The starting design is a nanobody (VHH) modelled against a bacterial YCII-related domain-containing protein. It lies along one of the target's helices, with CDR3 reaching over to the neighbouring strands.

Target sequence: MNEYALIMRHEDGTKIASPEQMQIWMKQTMDWIGSIAAQNKFVSGTGLPFDDALVVHSNNMVTNGPFGEIKETIGGFVIVKAESAHEAAEFAKGCPVLQGEGNTMEVRRIAKNDGTHQKFKRPL

Starting design: QVQLQESGGGLVQAGGSLRLSCVASGRSISDSSMVWFRQAPGKERKFVAAIFTGKIKYAESVKGRFTISRDNAKNTVHLQMNSLKPEDTAVYYCHSVQKYDFGAYWGKGTQVTVSS

Co-folded model of the target and the binder:
């Protein structure tokens, strides 16, 4: 059993949807999370609001965030238990964020603190 | 931060009834997901029942015997357990995933023991 991040990439919903539509979307998201939790496979998650965001660059320059193009910006993530990335991707298919054209869910395995080590990247 | 406290467990003979309660403090549960799990000694935690925004789900083994409900005014979720069987013996846990921060919270559990 591994843990996977399901990363939501979308545009700022507050700029494209009514407050009523935002509430519908949130209820659908909570139902989706609840279905994973009912399988005892939900670990945690968080939303990442688009306001109060900055990008720090390798030259120490700080620019307004969030990072990325429209619909490529990370808007939140959840962590789930799965036997494989393919199983985790099946969970991700149910996320309401995918109702938006061009939005994505990126599936990434979380490193374990049980003898599984990530190799450090070499400098460029 | 949410704290969950289960109560209502105990010893009961087969065919009897118990009503479990899960009281939340810190935040409202009105828009959260609320799930009951149970864990028998040496077994994995197993799904029992869930109540979401307006949807209710039950494990097949408890359908028709158990009823989940939510009292938003008291910030409480209940599990009415009827026609109890020895195989229902377990520690029962309340679980919540909160709206907004998606925080996952667990209660400490309440023991249910069903004697034959």
């Amino acid at each position: 059993m591994n843990e996977y991040a399901l990363i939501m990439r979308h545009e700022d919903g507050t700029k494209i949807a009514s407050p009523e539509q935002m509430q519908i979307w949130m209820k659908q998201t909570m139902d989706w999370i609840g279905s994973i939790a009912a399988q005892n496979k939900f670990v945690s998650g968080t939303g990442l609001p688009f306001d109060d965001a900055l990008v720090v660059h390798s030259n120490n320059m700080v620019t307004n965030g969030p990072f990325g193009e429209i619909k490529e910006t990370i808007g939140g993530f959840v962590i789930v238990k799965a036997e494989s990335a393919h199983e985790a991707a099946e969970f991700a298919k149910g996320c309401p964020v995918l109702q938006g054209e061009g939005n994505t869910m990126e599936v990434r395995r979380i490193a374990k603190n049980d003898g599984t080590h990530q190799k450090f990247k070499r400098p460029l | 931060q949410v704290q969950l406290q289960e109560s209502g467990g105990g010893l009961v003979q087969a065919g009897g009834s118990l009503r479990l309660s899960c009281v939340a403090s810190g935040r409202s549960i009105s828009d959260s997901s609320m799930v009951w799990f149970r864990q028998a000694p040496g077994k994995e935690r197993k799904f029992v029942a869930a109540i979401f925004t307006g949807k209710i789900k039950y494990a097949e083994s408890v359908k028709g015997r158990f009823t989940i409900s939510r009292d938003n005014a008291k910030n409480t979720v209940h599990l009415q357990m009827n026609s109890l069987k020895p195989e229902d013996t377990a520690v029962y846990y309340c679980h919540s995933v909160q709206k907004y921060d998606f925080g996952a919270y667990w209660g400490k559990g309440t023991q249910v023991t069903v004697s034959s």

Numbering runs sequentially along each chain, with no antibody scheme. Every structure here is computed, and every verdict on binding comes from prediction rather than measurement.

In CDR2, the binder's Phe52 rests on target Asp31, Gly34 and Ser35, while its Thr53 meets Lys27 and Asp31. Framework residues Phe37 and Phe47 cover target Ala38. From CDR3, Val97, Lys99, Phe102 and Ala104 lie across a mostly nonpolar surface that includes target Met26, Met30, Ile33 and Phe42. Each variant is built on the working design, the best one so far.

The first variant pairs D101T with F102Q in CDR3. Asp101 only grazes target Gly45 and Thr46, whereas Phe102 sits against both, as well as Met30 and Ile33. With these mutations, the binder is predicted to hold the target far less firmly. No reliable pose emerges. Trading an aromatic ring for a polar amide on this greasy patch is a plausible cause, though the two changes cannot be separated.

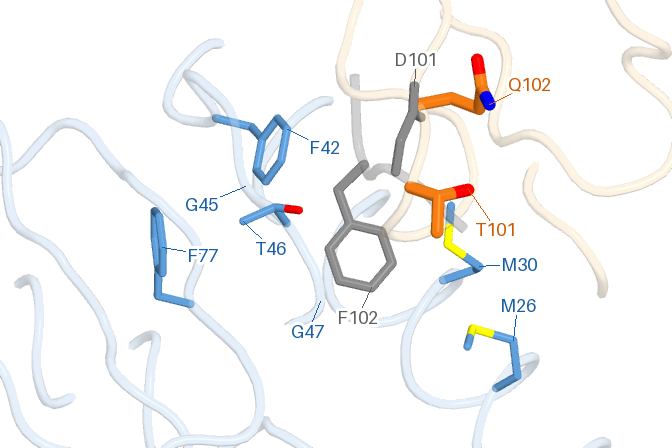
F102Q and D101T laid onto the earlier pose near target Met30, Gly45 and Thr46, with old side chains gray, new ones orange and target residues blue. Each close-up shows one of several predicted models, with close polar atoms joined by dashes; only those that persist from model to model count as bonds in the text.

S33T adds a methyl group to a CDR1 serine that lightly brushes target Met30 and Gly34. This variant likely ranks alongside the working design and is not kept. Thr33 settles against Gly34, and binder Tyr100 picks up target Met26, but neither contact appears to add much.

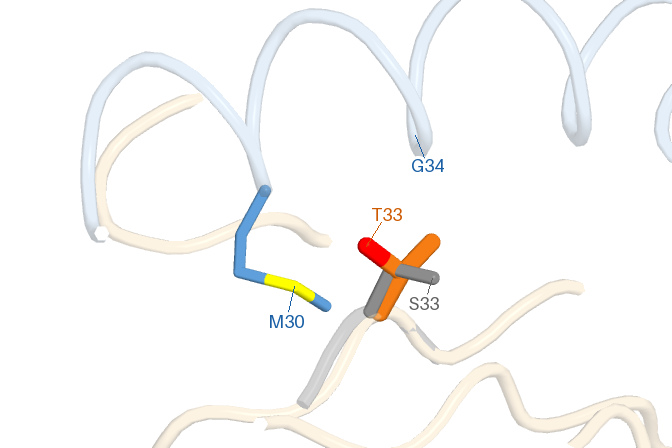
S33T beside target Met30 and Gly34.

T53P replaces the CDR2 threonine that leans on target Lys27 and Asp31 and hydrogen-bonds to Asp31 through both side chain and backbone. Adding it should make binding far tighter, and it enters the working design. Pro53 gives up those bonds and lies against Lys27 and Met30, while the backbone of binder Gly54 now bonds to Asp31. The binder's Val35 also reaches target Ala38, and its Lys99 reaches Met30. The ring probably fixes CDR2 in a shape that fits the helix.

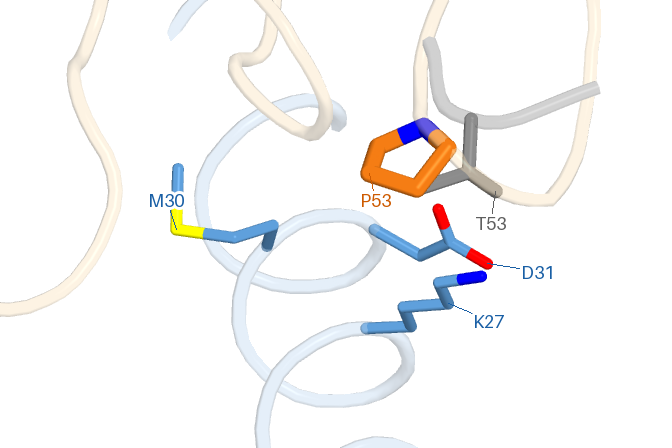
T53P with target Lys27, Met30 and Asp31.

S33L and F102Q come together. In the working design, Ser33 hydrogen-bonds to the backbone of target Met30, and Phe102 contacts Thr29, Met30, Ile33, Gly45, Thr46 and Val78. The predicted call for the pair is a large loss, with no dependable pose. Leucine cannot make the serine's bond and glutamine is a poor match for the nonpolar patch, so either could be responsible.

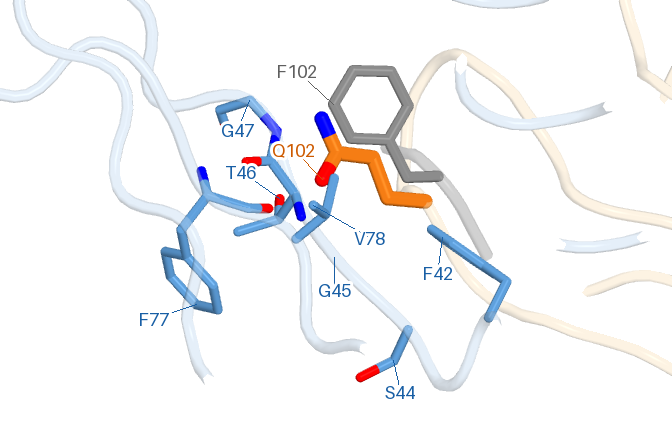
F102Q laid onto the earlier pose, near target Gly45, Thr46 and Val78.

A104S adds a hydroxyl to the CDR3 alanine resting on target Phe42. Predicted binding is preserved, and the working design stands. Ser104 keeps the same contact, which suggests that a little polarity is tolerated here.

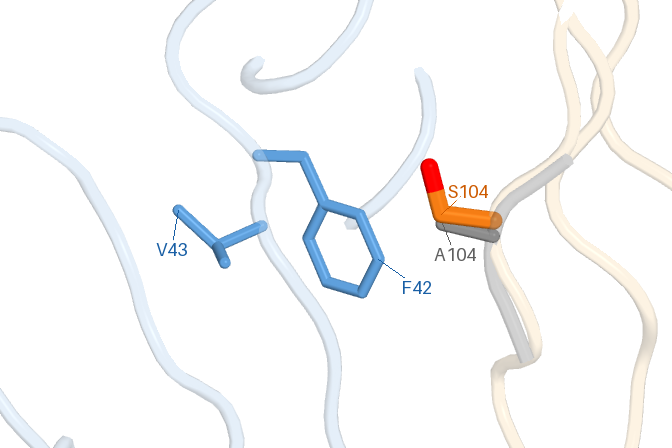
A104S next to target Phe42 and Val43.

Consider P53V, which swaps the CDR2 ring lying on target Lys27 and Met30 for a branched side chain. Predicted affinity falls sharply, and the model finds no convincing placement. Valine is nonpolar and of similar size, so proline's contribution probably lies in its backbone constraint.

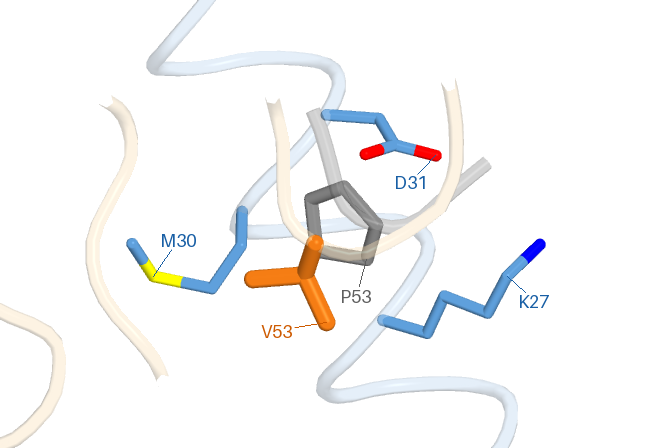
P53V with target Lys27, Met30 and Asp31.

D31W and K99P alter CDR1 and CDR3 together. The binder's Asp31 touches target Lys27, and its Lys99 lies on Met26 and Met30. With both mutations, the binder is expected to hold the target more firmly, and both are carried forward. Trp31 spans Gln23 and Lys27, while Pro99 retains the two methionines. The broad indole may cover more of the helix and the proline may steady CDR3, but neither is tested alone.

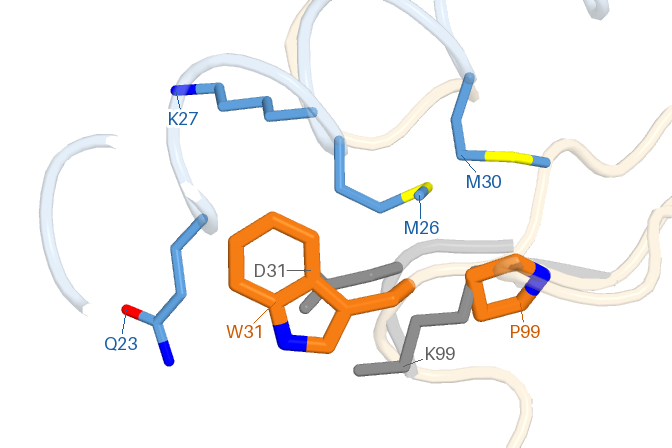
D31W and K99P with target Gln23, Met26, Lys27 and Met30.

F52W is combined with D101G. Phe52 lies on target Asp31, Gly34 and Ser35, and Asp101 skims Gly45, Thr46 and Gly47. The variant likely ranks far below the working design, and its pose is uncertain. Tryptophan might be too large for its place on the helix, or glycine might loosen CDR3.

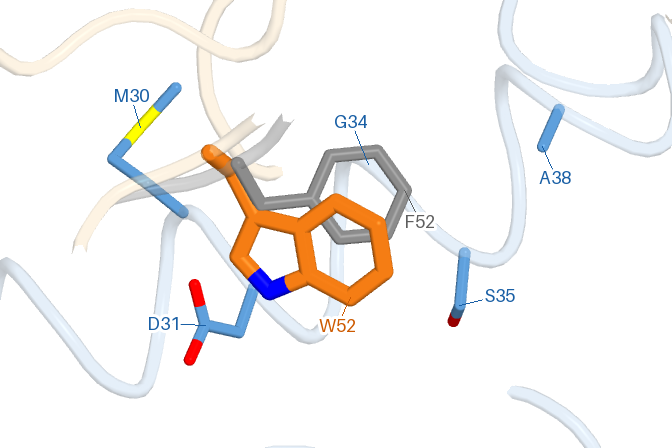
F52W laid onto the earlier pose, near target Asp31, Gly34 and Ser35.

P53E and F102D put acids in place of the proline on target Lys27 and Met30 and the phenylalanine on the patch around Ile33 and Val78. Adding them should make binding much weaker. No trustworthy pose results. The CDR2 constraint is gone, and a charge on that nonpolar patch is probably costly as well.

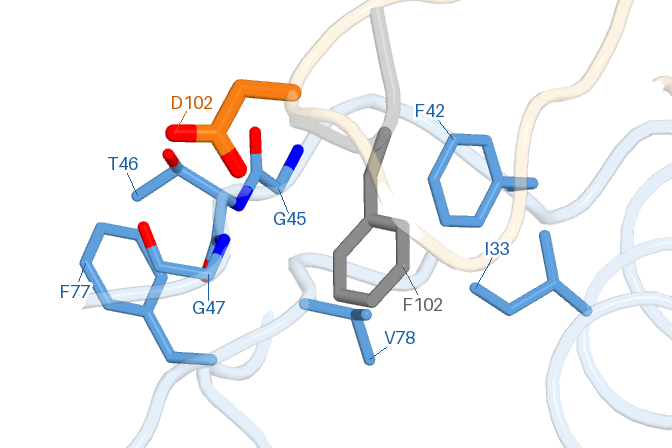
F102D laid onto the earlier pose, near target Ile33, Thr46 and Val78.

P53E alone changes only the proline that contacts target Lys27 and Met30. The computed call is a large loss, so this mutation could by itself account for the previous result. Glu53 forms a salt bridge with Lys27 and a backbone hydrogen bond to Asp31, but it leaves Met30, and binder Val35 loses target Ala38. An exposed ion pair seems a poor exchange for the ring's shape and packing.

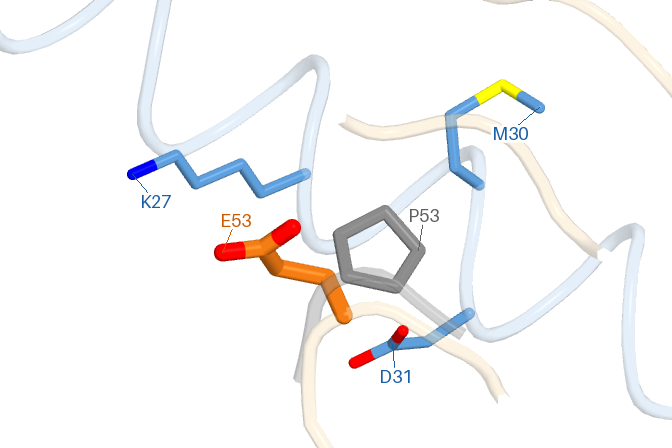
P53E with target Lys27, Met30 and Asp31.

Y100L and A104N both fall in CDR3. Tyr100 touches target Met26 and makes a backbone-to-backbone hydrogen bond with Gly47, while Ala104 rests on Phe42. Modelled binding is essentially unchanged, and neither mutation is kept. Leu100 retains both interactions, as fits a bond that needs no particular side chain. Asn104 stays on Phe42 and bonds to the backbone of Val43, and binder Arg45 bonds to target Asn40. These additions bring no net benefit, perhaps because water serves those groups equally well.

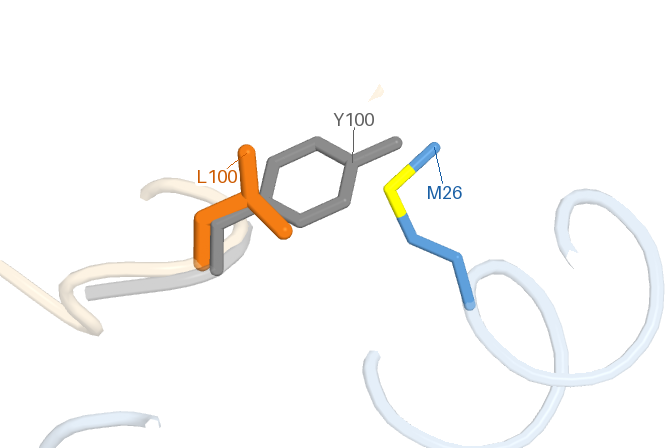
Y100L beside target Met26.

Q98M changes a CDR3 glutamine that makes only glancing contact with target Met30. Predicted affinity is neither raised nor lowered, so the working design stays. Met98 is just as marginal, and its greater hydrophobicity apparently finds little to cover.

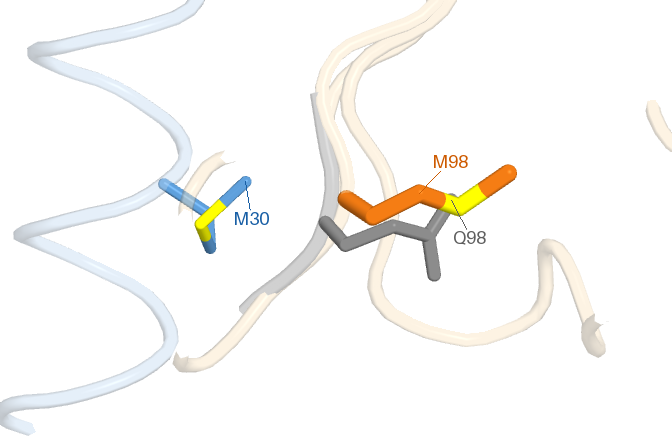
Q98M beside target Met30.

S33Q and F52W enlarge two residues facing the helix. Ser33 bonds to the backbone of target Met30, and Phe52 covers Asp31, Gly34 and Ser35. With this pair, the binder is predicted to grip far less firmly, and no credible pose is found. Crowding around Gly34, where the lack of a side chain allows a close approach, is a reasonable guess, but the blame cannot be divided.

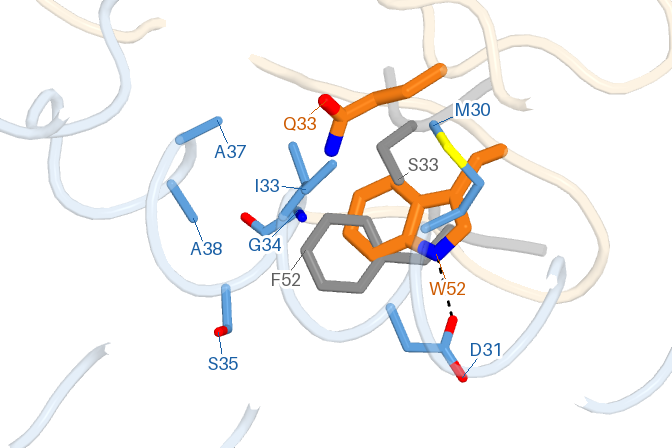
F52W and S33Q along target Met30, Asp31, Gly34 and Ser35.

S33E, on its own, replaces the serine bonded to the backbone of target Met30. It likely ranks far below the working design, and the model cannot place it with confidence. Glutamate is longer, is charged and cannot ordinarily donate a hydrogen bond. Given the earlier tolerance of threonine, the site seems to suit a small hydroxyl side chain.

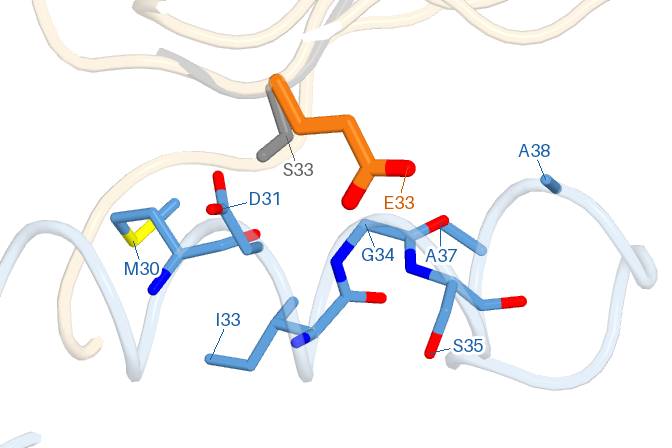
S33E laid onto the earlier pose, near target Met30, Ile33 and Gly34.

G54I gives a side chain to the CDR2 glycine whose backbone bonds to target Asp31. Adding it should make binding tighter, and it joins the working design. Ile54 keeps the bond and lies against Lys27, Gln28 and Asp31. The backbone of binder Lys55 also bonds to Asp31, although binder Phe37 loses target Asn40. The isoleucine probably helps by covering the aliphatic parts of these polar side chains.

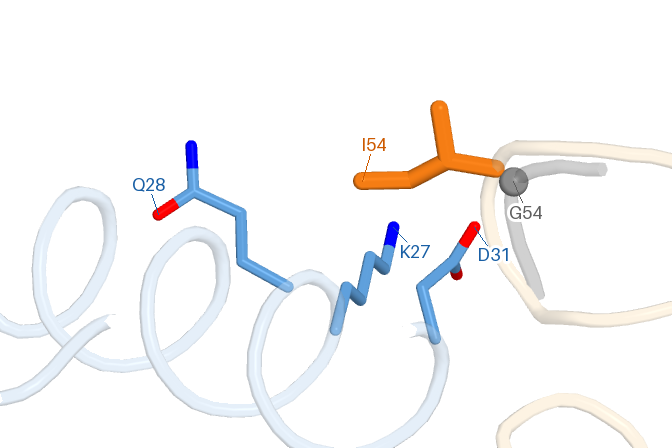
G54I with target Lys27, Gln28 and Asp31.

P53R puts a long, basic side chain in place of the proline on target Lys27 and Met30. The predicted call is a large loss, without a reliable pose. Repulsion from Lys27 may contribute, but valine and glutamate also fare poorly, so loss of the ring is the simpler explanation.

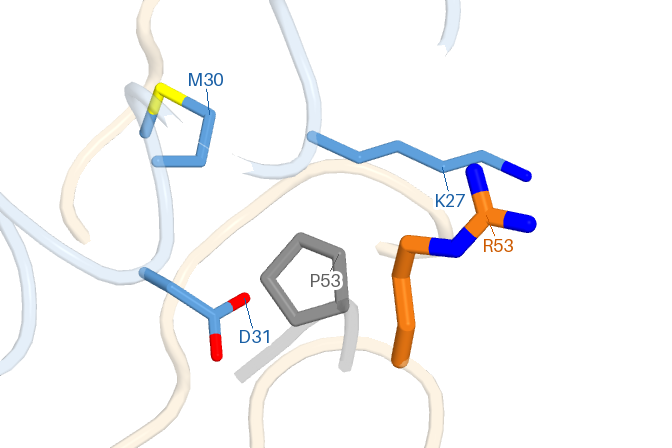
P53R with target Lys27, Met30 and Asp31.

The best design overall carries D31W, T53P, G54I and K99P. It is predicted to bind far better than the start, and its interface is modelled with confidence.

Final design: QVQLQESGGGLVQAGGSLRLSCVASGRSISWSSMVWFRQAPGKERKFVAAIFPIKIKYAESVKGRFTISRDNAKNTVHLQMNSLKPEDTAVYYCHSVQPYDFGAYWGKGTQVTVSS

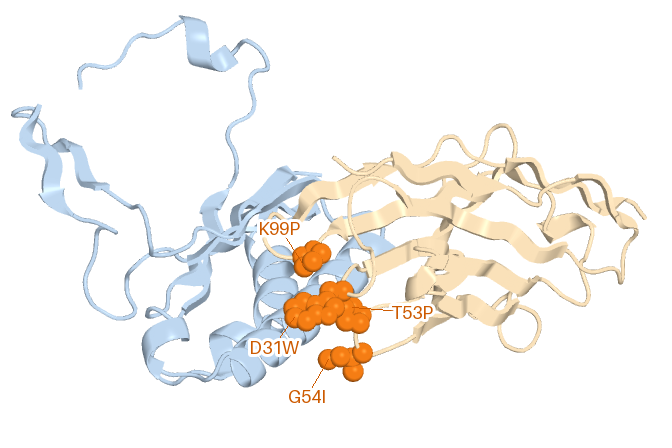
The whole final complex, with the target pale blue, the binder pale orange and the side chains that differ from the start as orange spheres.

The predictions favor a binder that covers the target helix from Gln23 to Ala38 with close, largely nonpolar contacts. The clearest preference is for proline at binder position 53, against target Lys27 and Met30. Beside it, isoleucine at 54 adds packing, while the backbones of 54 and 55 bond to target Asp31. Trp31 and Pro99 are favored as a pair over target Gln23, Met26, Lys27 and Met30. Binder position 33 suits a small hydroxyl able to reach the backbone of target Met30.

Binder Phe52 on the helix and Phe102 on the patch around target Ile33 and Val78 are best retained, since every variant changing them fares far worse, although always with a second mutation. The binder's Val35, Phe37 and Phe47 cover target Ala38, and its Val97 covers Ile33 and Phe42, all with nonpolar side chains. Binder positions 98, 100 and 104 accept the substitutions tried, without predicted gain. The predictions argue against replacing Pro53, even for a salt bridge, against long or charged residues at 33, and, less directly, against extra bulk at 52 or polarity at 102.